Student: The target is a bacterial thiamine-binding protein domain-containing protein, with this sequence: MSIIVSTHYHVSGVKNDNDVRKALQALYDIFASGGLGQATFEITDHEYARLVVKHKDDVIPSVPAMNEALAKAGNYEIVQ

The starting minibinder has 75 residues and reads: SDDEYAEVDPELDNVKPSEVQVFVERDPKRGHWVWIKIRAATLPPGRRVFLFFPSRAGGLAFLRRLGLAALLPPD

Co-folded model of the target and the binder:
């Protein structure tokens, strides 16, 4: 039996729908092949968008790998 | 399974069809993506939520949870 957990991140540079599409497309391989099953972006009036990743509890999201992919797509970065 | 990821945030339980846009994109090498844009009166002002599912089945399971499966474009 697997337990699904959520890990939350703040992401700089994601300001609009186009930024979300570019960021999610950049993270696709991590989501599709790395055991990450669902991602949510929340864009608000805050400086940073919130990224929530749902994954099995035995899978640890790699922030370095996510940041590498994001940097290739644009000026996007997980800041904490 | 895809159903494991279909859990719905309580803030989204009462979202109306008019507040939701559903997109399916195809990638010949990577398969189907489903992503869902929600801007609902029940969310704080200015808040937009985007959900991404790397499979059509996952997106469908989520939409079924909300009673919005009809919004998913035909395959």
């Amino acid at each position: 039996m697997s337990i699904i957990v959520s890990t939350h991140y703040h992401v700089s540079g994601v300001k609009n729908d186009n930024d979300v599409r570019k960021a999610l497309q950049a993270l696709y391989d991590i989501f599709a092949s790395g055991g990450l099953g669902q991602a949510t972006f929340e864009i608000t009036d805050h400086e940073y968008a919130r990224l929530v990743v749902k994954h099995k509890d035995d899978v640890i999201p790699s922030v370095p790998a996510m940041n590498e992919a994001l940097a290739k797509a644009g000026n996007y970065e997980i800041v904490q | 399974s895809d159903d494991e990821y279909a859990e719905v945030d309580p803030e989204l339980d009462n979202v109306k069809p008019s507040e939701v846009q559903v997109f399916v994109e195809r990638d010949p090498k990577r398969g189907h993506w489903v992503w869902i844009k929600i801007r609902a009166a029940t969310l704080p002002p200015g808040r937009r939520v985007f959900l991404f599912f790397p499979s059509r089945a996952g997106g469908l399971a989520f939409l079924r949870r909300l009673g919005l499966a009809a919004l998913l474009p035909p395959d």

Where do the two meet?

Tutor: The site has a helical face, including target Asp17, Val20, Arg21, Leu24, Gln25 and Tyr28, beside an exposed strand running from Gly37 to Ile43. The binder's third strand pairs with that strand, while side chains from its sheet cover the helix. Its first helix lies near target Ile4 and Lys54. All structures and effects of sequence changes here are computed predictions, not measurements.

Student: The first step is Val49Tyr, in the binder's third strand. What happens?

Tutor: It is predicted to be neutral. Valine only grazes target Thr40, Phe41 and Glu42, whereas tyrosine rests against Thr40 and Glu42, apparently without benefit. The parent sequence, meaning the best design so far and the basis for each step, stays unchanged.

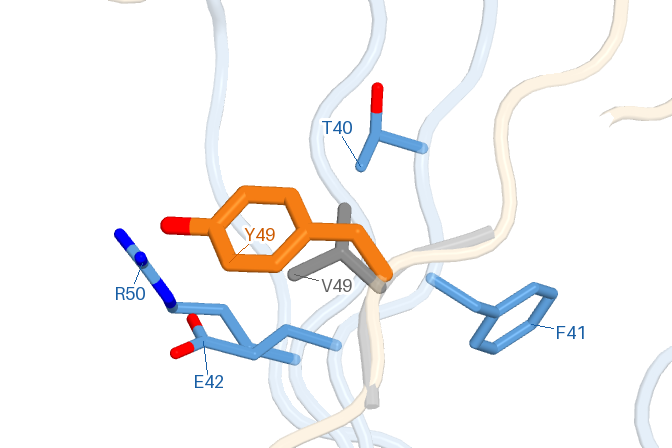
Val49Tyr, with the old side chain gray, the new one orange, and target Thr40, Phe41, Glu42 and Arg50 blue. Each close-up shows one of several predicted models, with close polar atoms joined by dashes; only those that persist from model to model count as bonds in the text.

Student: What about Phe52Met, further along that strand?

Tutor: That comes out ahead in the prediction and joins the parent sequence. Phenylalanine contacts target Leu24, Tyr28, Phe31 and Ala39, pairing with the Ala39 backbone. Methionine lies against Leu24, Gln25 and Tyr28, with a backbone hydrogen bond to Tyr28. Binder Trp35 also gains contact with Leu24 and Gln25, although binder Arg30 loses its bond to Tyr28. A flexible side chain may let the sheet settle better against the helix.

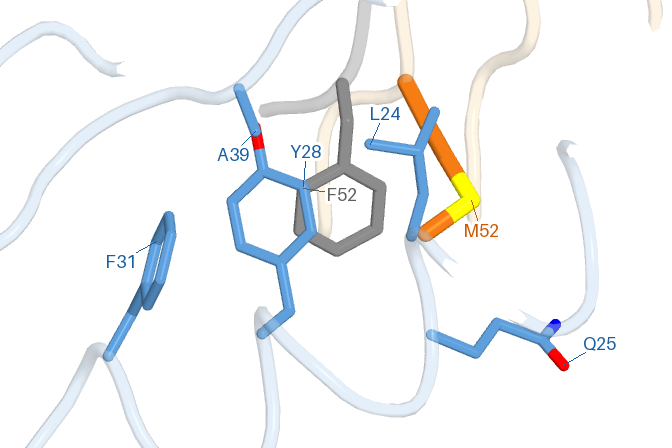
Phe52Met among target Leu24, Gln25, Tyr28, Phe31 and Ala39.

Student: And Pro45His, in a binder loop?

Tutor: Computed binding is about level, so proline stays. Either residue merely brushes target Asp45. Contacts shift around binder Arg30 and Met52, with no clear net effect.

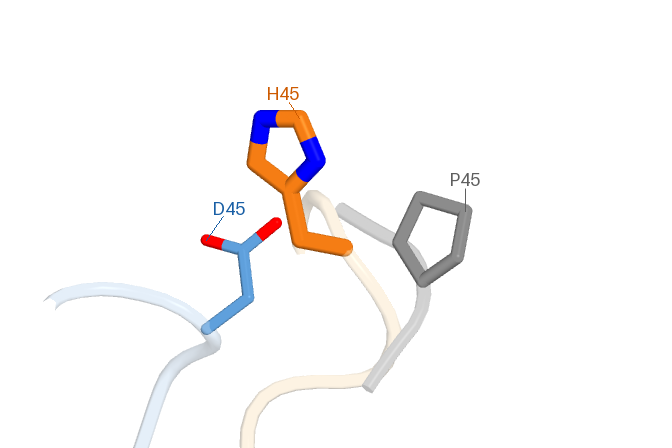
Pro45His near target Asp45.

Student: What does Phe53Tyr do in the third strand?

Tutor: The modelled interaction gets much stronger, and tyrosine is kept. Both rings lie against target Gln38. Elsewhere, binder Arg30 regains its backbone hydrogen bond to target Tyr28 and leans on Asp29, while binder Trp33 reaches Leu24. Binder Trp35 and Val49 give up some packing. The added hydroxyl has no evident partner, so the local contacts do not explain so large a gain.

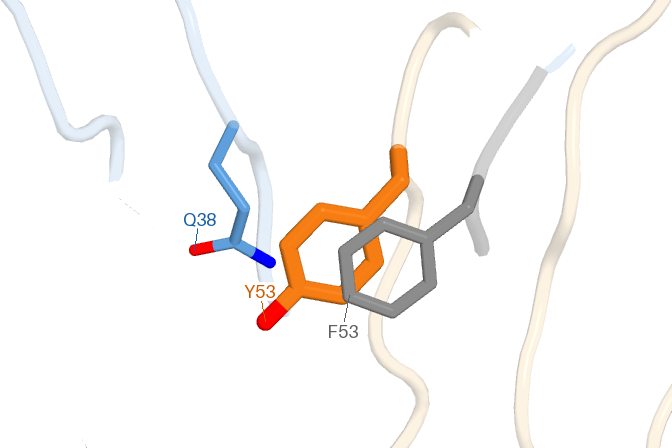
Phe53Tyr beside target Gln38.

Student: How does Tyr5Lys fare, in the first helix?

Tutor: It comes out far behind in the prediction, so Tyr5 remains. The ring nestles among target Ile4, Gly37, Gln38, Lys54 and His55, while lysine finds no stable contact. This patch probably needs a broad packing surface, and a positive charge may be unwelcome beside Lys54.

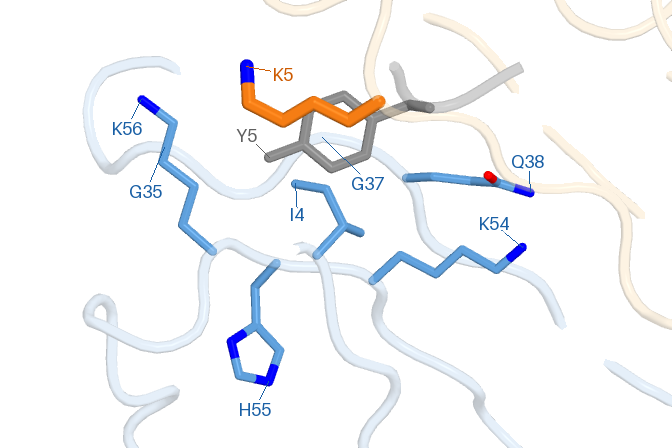
Tyr5Lys with target Ile4, Gly37, Gln38, Lys54 and His55.

Student: And Glu25Tyr, in the first strand?

Tutor: This variant is a poorer predicted binder and is set aside. Glutamate forms a salt bridge with target Arg21, which tyrosine hardly reaches. Losing that charge pair probably outweighs the packing gained by binder Trp35 and Leu51.

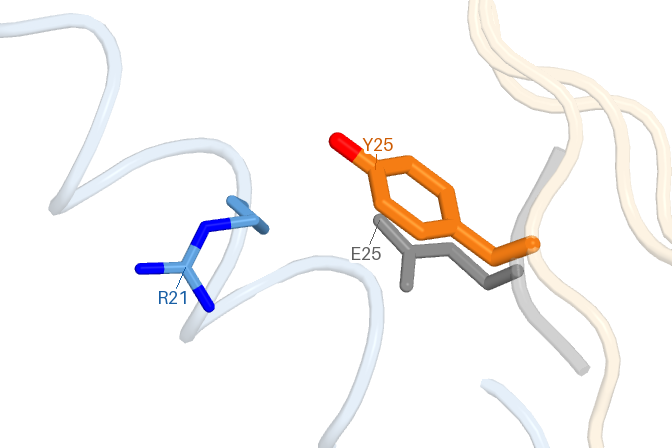
Glu25Tyr near target Arg21.

Student: What follows from Trp33Thr, in the second strand?

Tutor: Computed binding goes down, and tryptophan is retained. Its large ring system spans target Leu24, Gln25 and Tyr28. Threonine keeps no lasting contact, presumably because it is too short to reach the helix from the sheet.

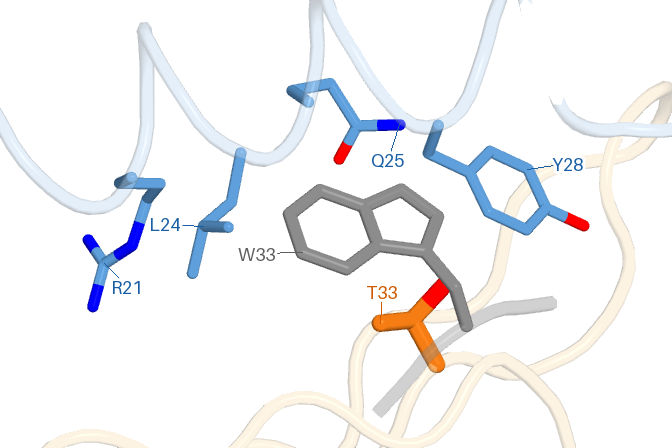
Trp33Thr with target Arg21, Leu24, Gln25 and Tyr28.

Student: On the same strand, what about Trp35Arg?

Tutor: The replacement is predicted to be beneficial and enters the parent sequence. Tryptophan rests on target Arg21, whereas arginine lies along both Arg21 and Leu24, and binder Trp33 gains a hydrogen bond to Gln25. Two positive charges now sit close together, but the fit of the long, flexible side chain seems to outweigh their repulsion.

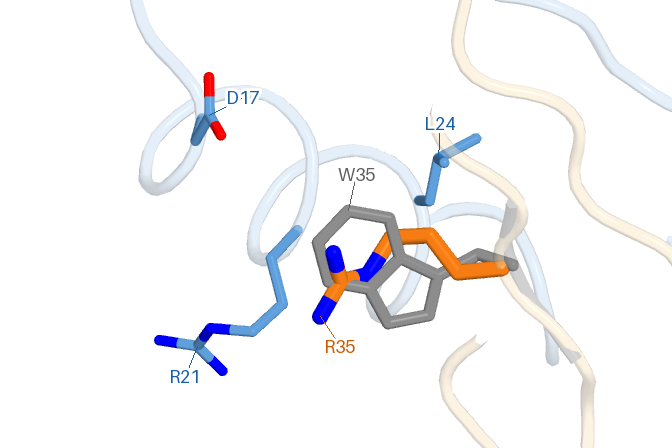
Trp35Arg alongside target Asp17, Arg21 and Leu24.

Student: Back in the third strand, how does Phe50Val compare?

Tutor: The modelled interaction gets much weaker, so phenylalanine stays. Its ring touches target Asp17, Val20, Phe41 and Ile43, bridging helix and strand. Valine keeps the backbone hydrogen bond with Phe41 but packs only against Val20. Although valine generally suits strands, backbone pairing seems insufficient without the bulk to fill this space.

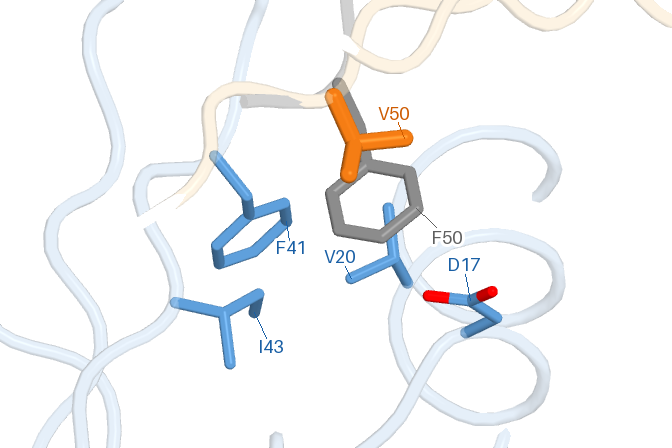
Phe50Val among target Asp17, Val20, Phe41 and Ile43.

Student: What happens with Arg35Tyr in the second strand?

Tutor: It falls behind in the prediction, leaving Arg35 in place. Tyrosine contacts target Val20 and Leu24 but gives up Arg21, and binder Asp27 and Trp33 lose their hydrogen bonds to Gln25. Removing the like-charge pair apparently does not repay those losses.

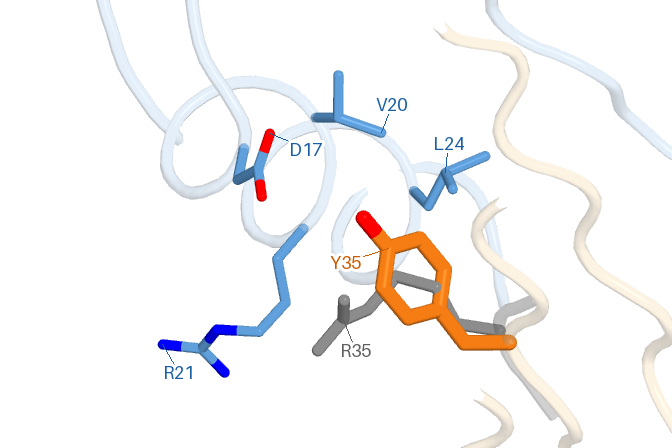
Arg35Tyr with target Asp17, Val20, Arg21 and Leu24.

Student: And Tyr53Asp in the third strand?

Tutor: That is predicted to be strongly deleterious and is not kept. Aspartate still contacts target Gln38, as tyrosine does. However, binder Met52 loses a backbone hydrogen bond to Gln38, and binder Asp27 and Arg30 lose contacts with Tyr28. Tyrosine may help position the surrounding interface in a way a small, charged residue cannot.

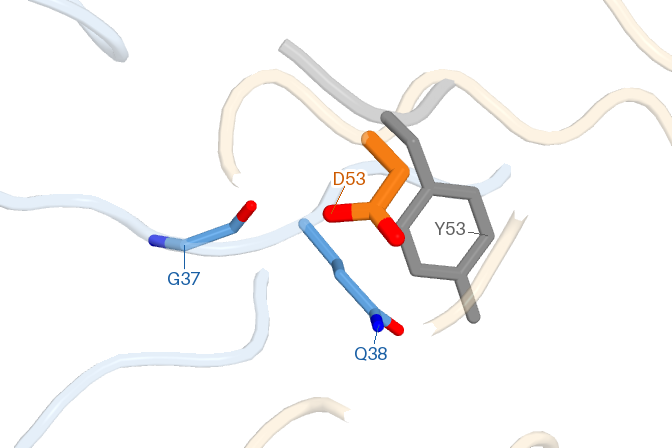
Tyr53Asp beside target Gly37 and Gln38.

Student: What about Glu7Met, in the loop after the first helix?

Tutor: The prediction is essentially unchanged, so glutamate remains. In this parent sequence it only skims target Lys54. Methionine makes a backbone hydrogen bond there, but such a bond needs no particular side chain, and Glu7 makes it in the starting design too.

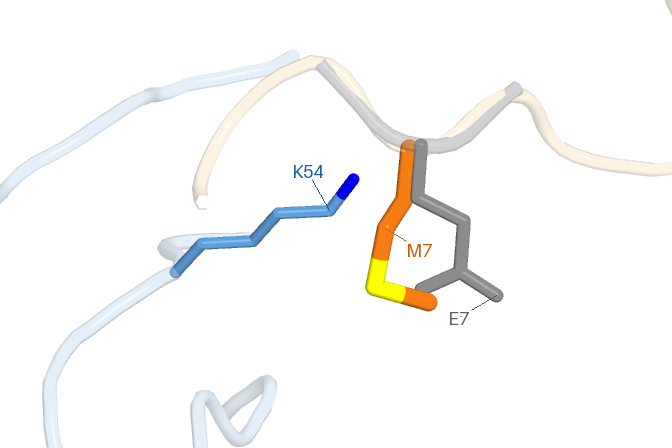
Glu7Met near target Lys54.

Student: How does Arg47Phe do, in the loop before the third strand?

Tutor: It ties with the parent sequence in the prediction and is not adopted. Arginine contacts target Glu42 and Thr44 and forms a salt bridge with Glu42, but sits near the target's positive Arg50. Phenylalanine keeps only the Thr44 contact. Losing an attraction and a repulsion together may roughly cancel.

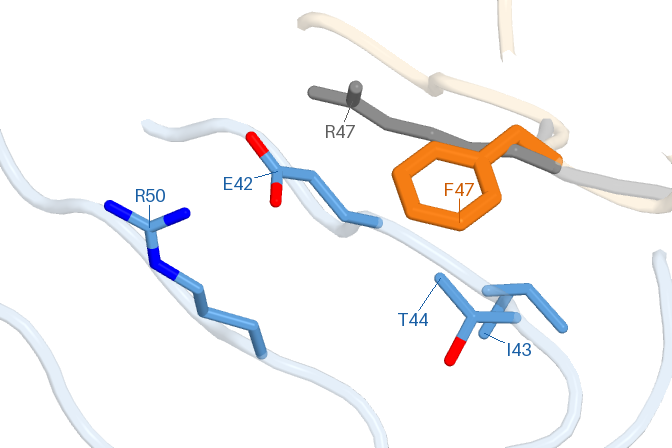
Arg47Phe with target Glu42, Ile43, Thr44 and Arg50.

Student: What does Arg35Glu do in the second strand?

Tutor: Computed binding goes down sharply, so arginine stays. Glutamate might be expected to attract target Arg21, yet it scarcely meets Arg21 or Leu24, both of which arginine lies against. Binder Asp27 also loses its contacts with Gln25 and Tyr28, and binder Trp33 leaves Leu24. Reach and packing seem to matter more here than opposite charges.

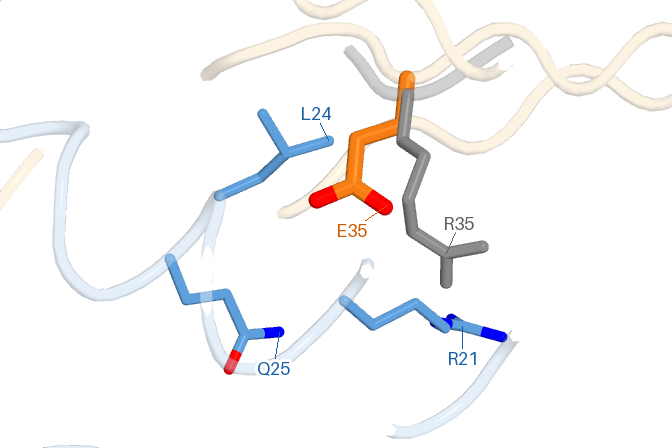
Arg35Glu near target Arg21, Leu24 and Gln25.

Student: And Arg30His, earlier in that strand?

Tutor: The modelled interaction holds steady, and Arg30 is retained. Histidine preserves the backbone hydrogen bond to target Tyr28 and the packing against Tyr28 and Ala32. It lacks arginine's salt bridge with Asp29, which suggests that this bridge contributes little.

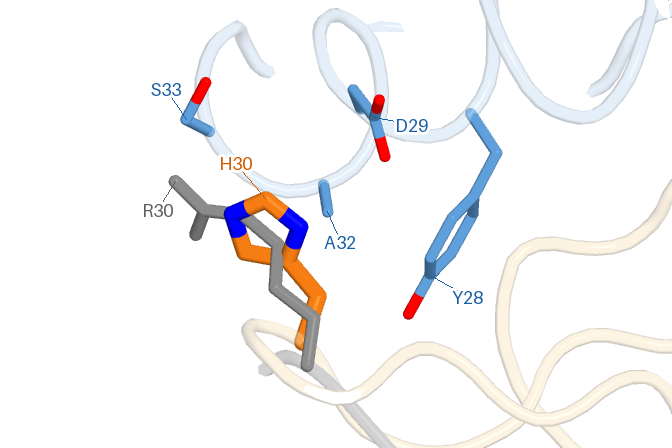
Arg30His with target Tyr28, Asp29, Ala32 and Ser33.

Student: What about Arg47Lys, back in the loop?

Tutor: This is a better predicted binder and becomes the parent sequence. Lysine keeps the packing against target Glu42 and Thr44 and the Glu42 salt bridge, without arginine's close approach to Arg50. Keeping the attraction while shedding the repulsion would explain why lysine helps where phenylalanine does not. New hydrogen bonds from binder Arg30 and Arg48 to the target backbone may also contribute.

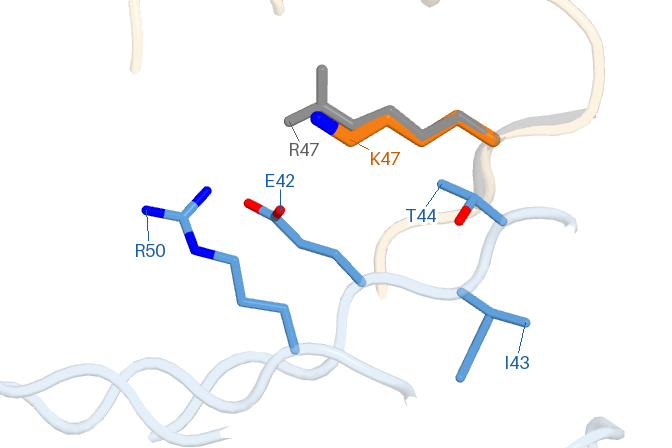
Arg47Lys beside target Glu42, Ile43, Thr44 and Arg50.

Student: And Glu4Leu, in the first helix?

Tutor: That step is predicted to be neutral, so glutamate stays. Both residues lie against target Ile4. Leucine adds contact with Ser2, while binder Arg48 loses its hydrogen bond to the Lys15 backbone. The extra hydrophobic surface brings no evident advantage.

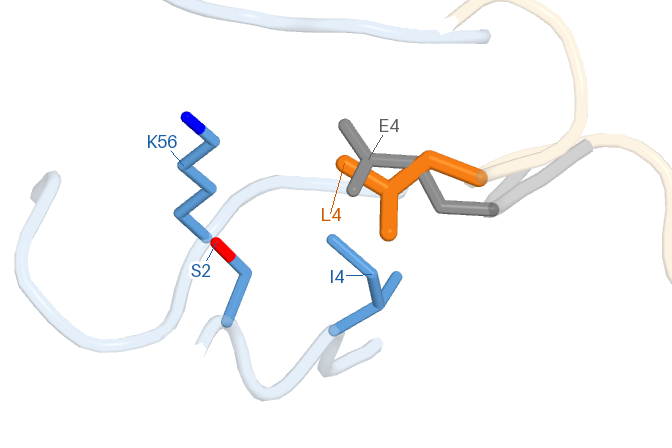
Glu4Leu with target Ser2, Ile4 and Lys56.

Student: Which variant ranks highest overall?

Tutor: The one carrying Phe52Met, Phe53Tyr, Trp35Arg and Arg47Lys, which comes out far ahead of the start in the prediction and has a confidently modelled interface. Its sequence is: SDDEYAEVDPELDNVKPSEVQVFVERDPKRGHWVRIKIRAATLPPGKRVFLMYPSRAGGLAFLRRLGLAALLPPD

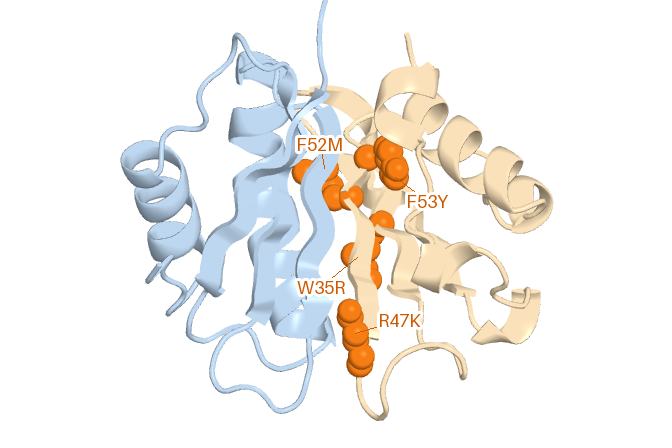
The whole final complex, with the target pale blue, the binder pale orange, and side chains that differ from the start as orange spheres.

Student: So what does this target want from a binder?

Tutor: The predictions favor a strand that pairs with the backbone of target Ala39, Phe41 and Ile43. On that binder strand they favor a bulky hydrophobic ring at position 50, flexible methionine over phenylalanine at 52, and tyrosine over phenylalanine or aspartate at 53. Large aromatics also suit binder position 5, by target Ile4 and Lys54, and position 33, across Leu24, Gln25 and Tyr28.

Among charged residues, they favor binder Glu25 near target Arg21, a long Arg35 lying along Arg21 and Leu24, and Lys47 pairing with Glu42 while staying clear of Arg50. Binder Lys37 and Arg48 form salt bridges with target Asp17, though no replacement tests them. Binder positions 4, 7, 30, 45 and 49 each tolerate the one alternative tried.

The replacements to avoid, according to the predictions, are those that trade the aromatics at 5, 33, 50 or 53 for small or charged residues, put tyrosine at 25 or 35, or place glutamate at 35, where a nearby opposite charge does not make up for lost packing.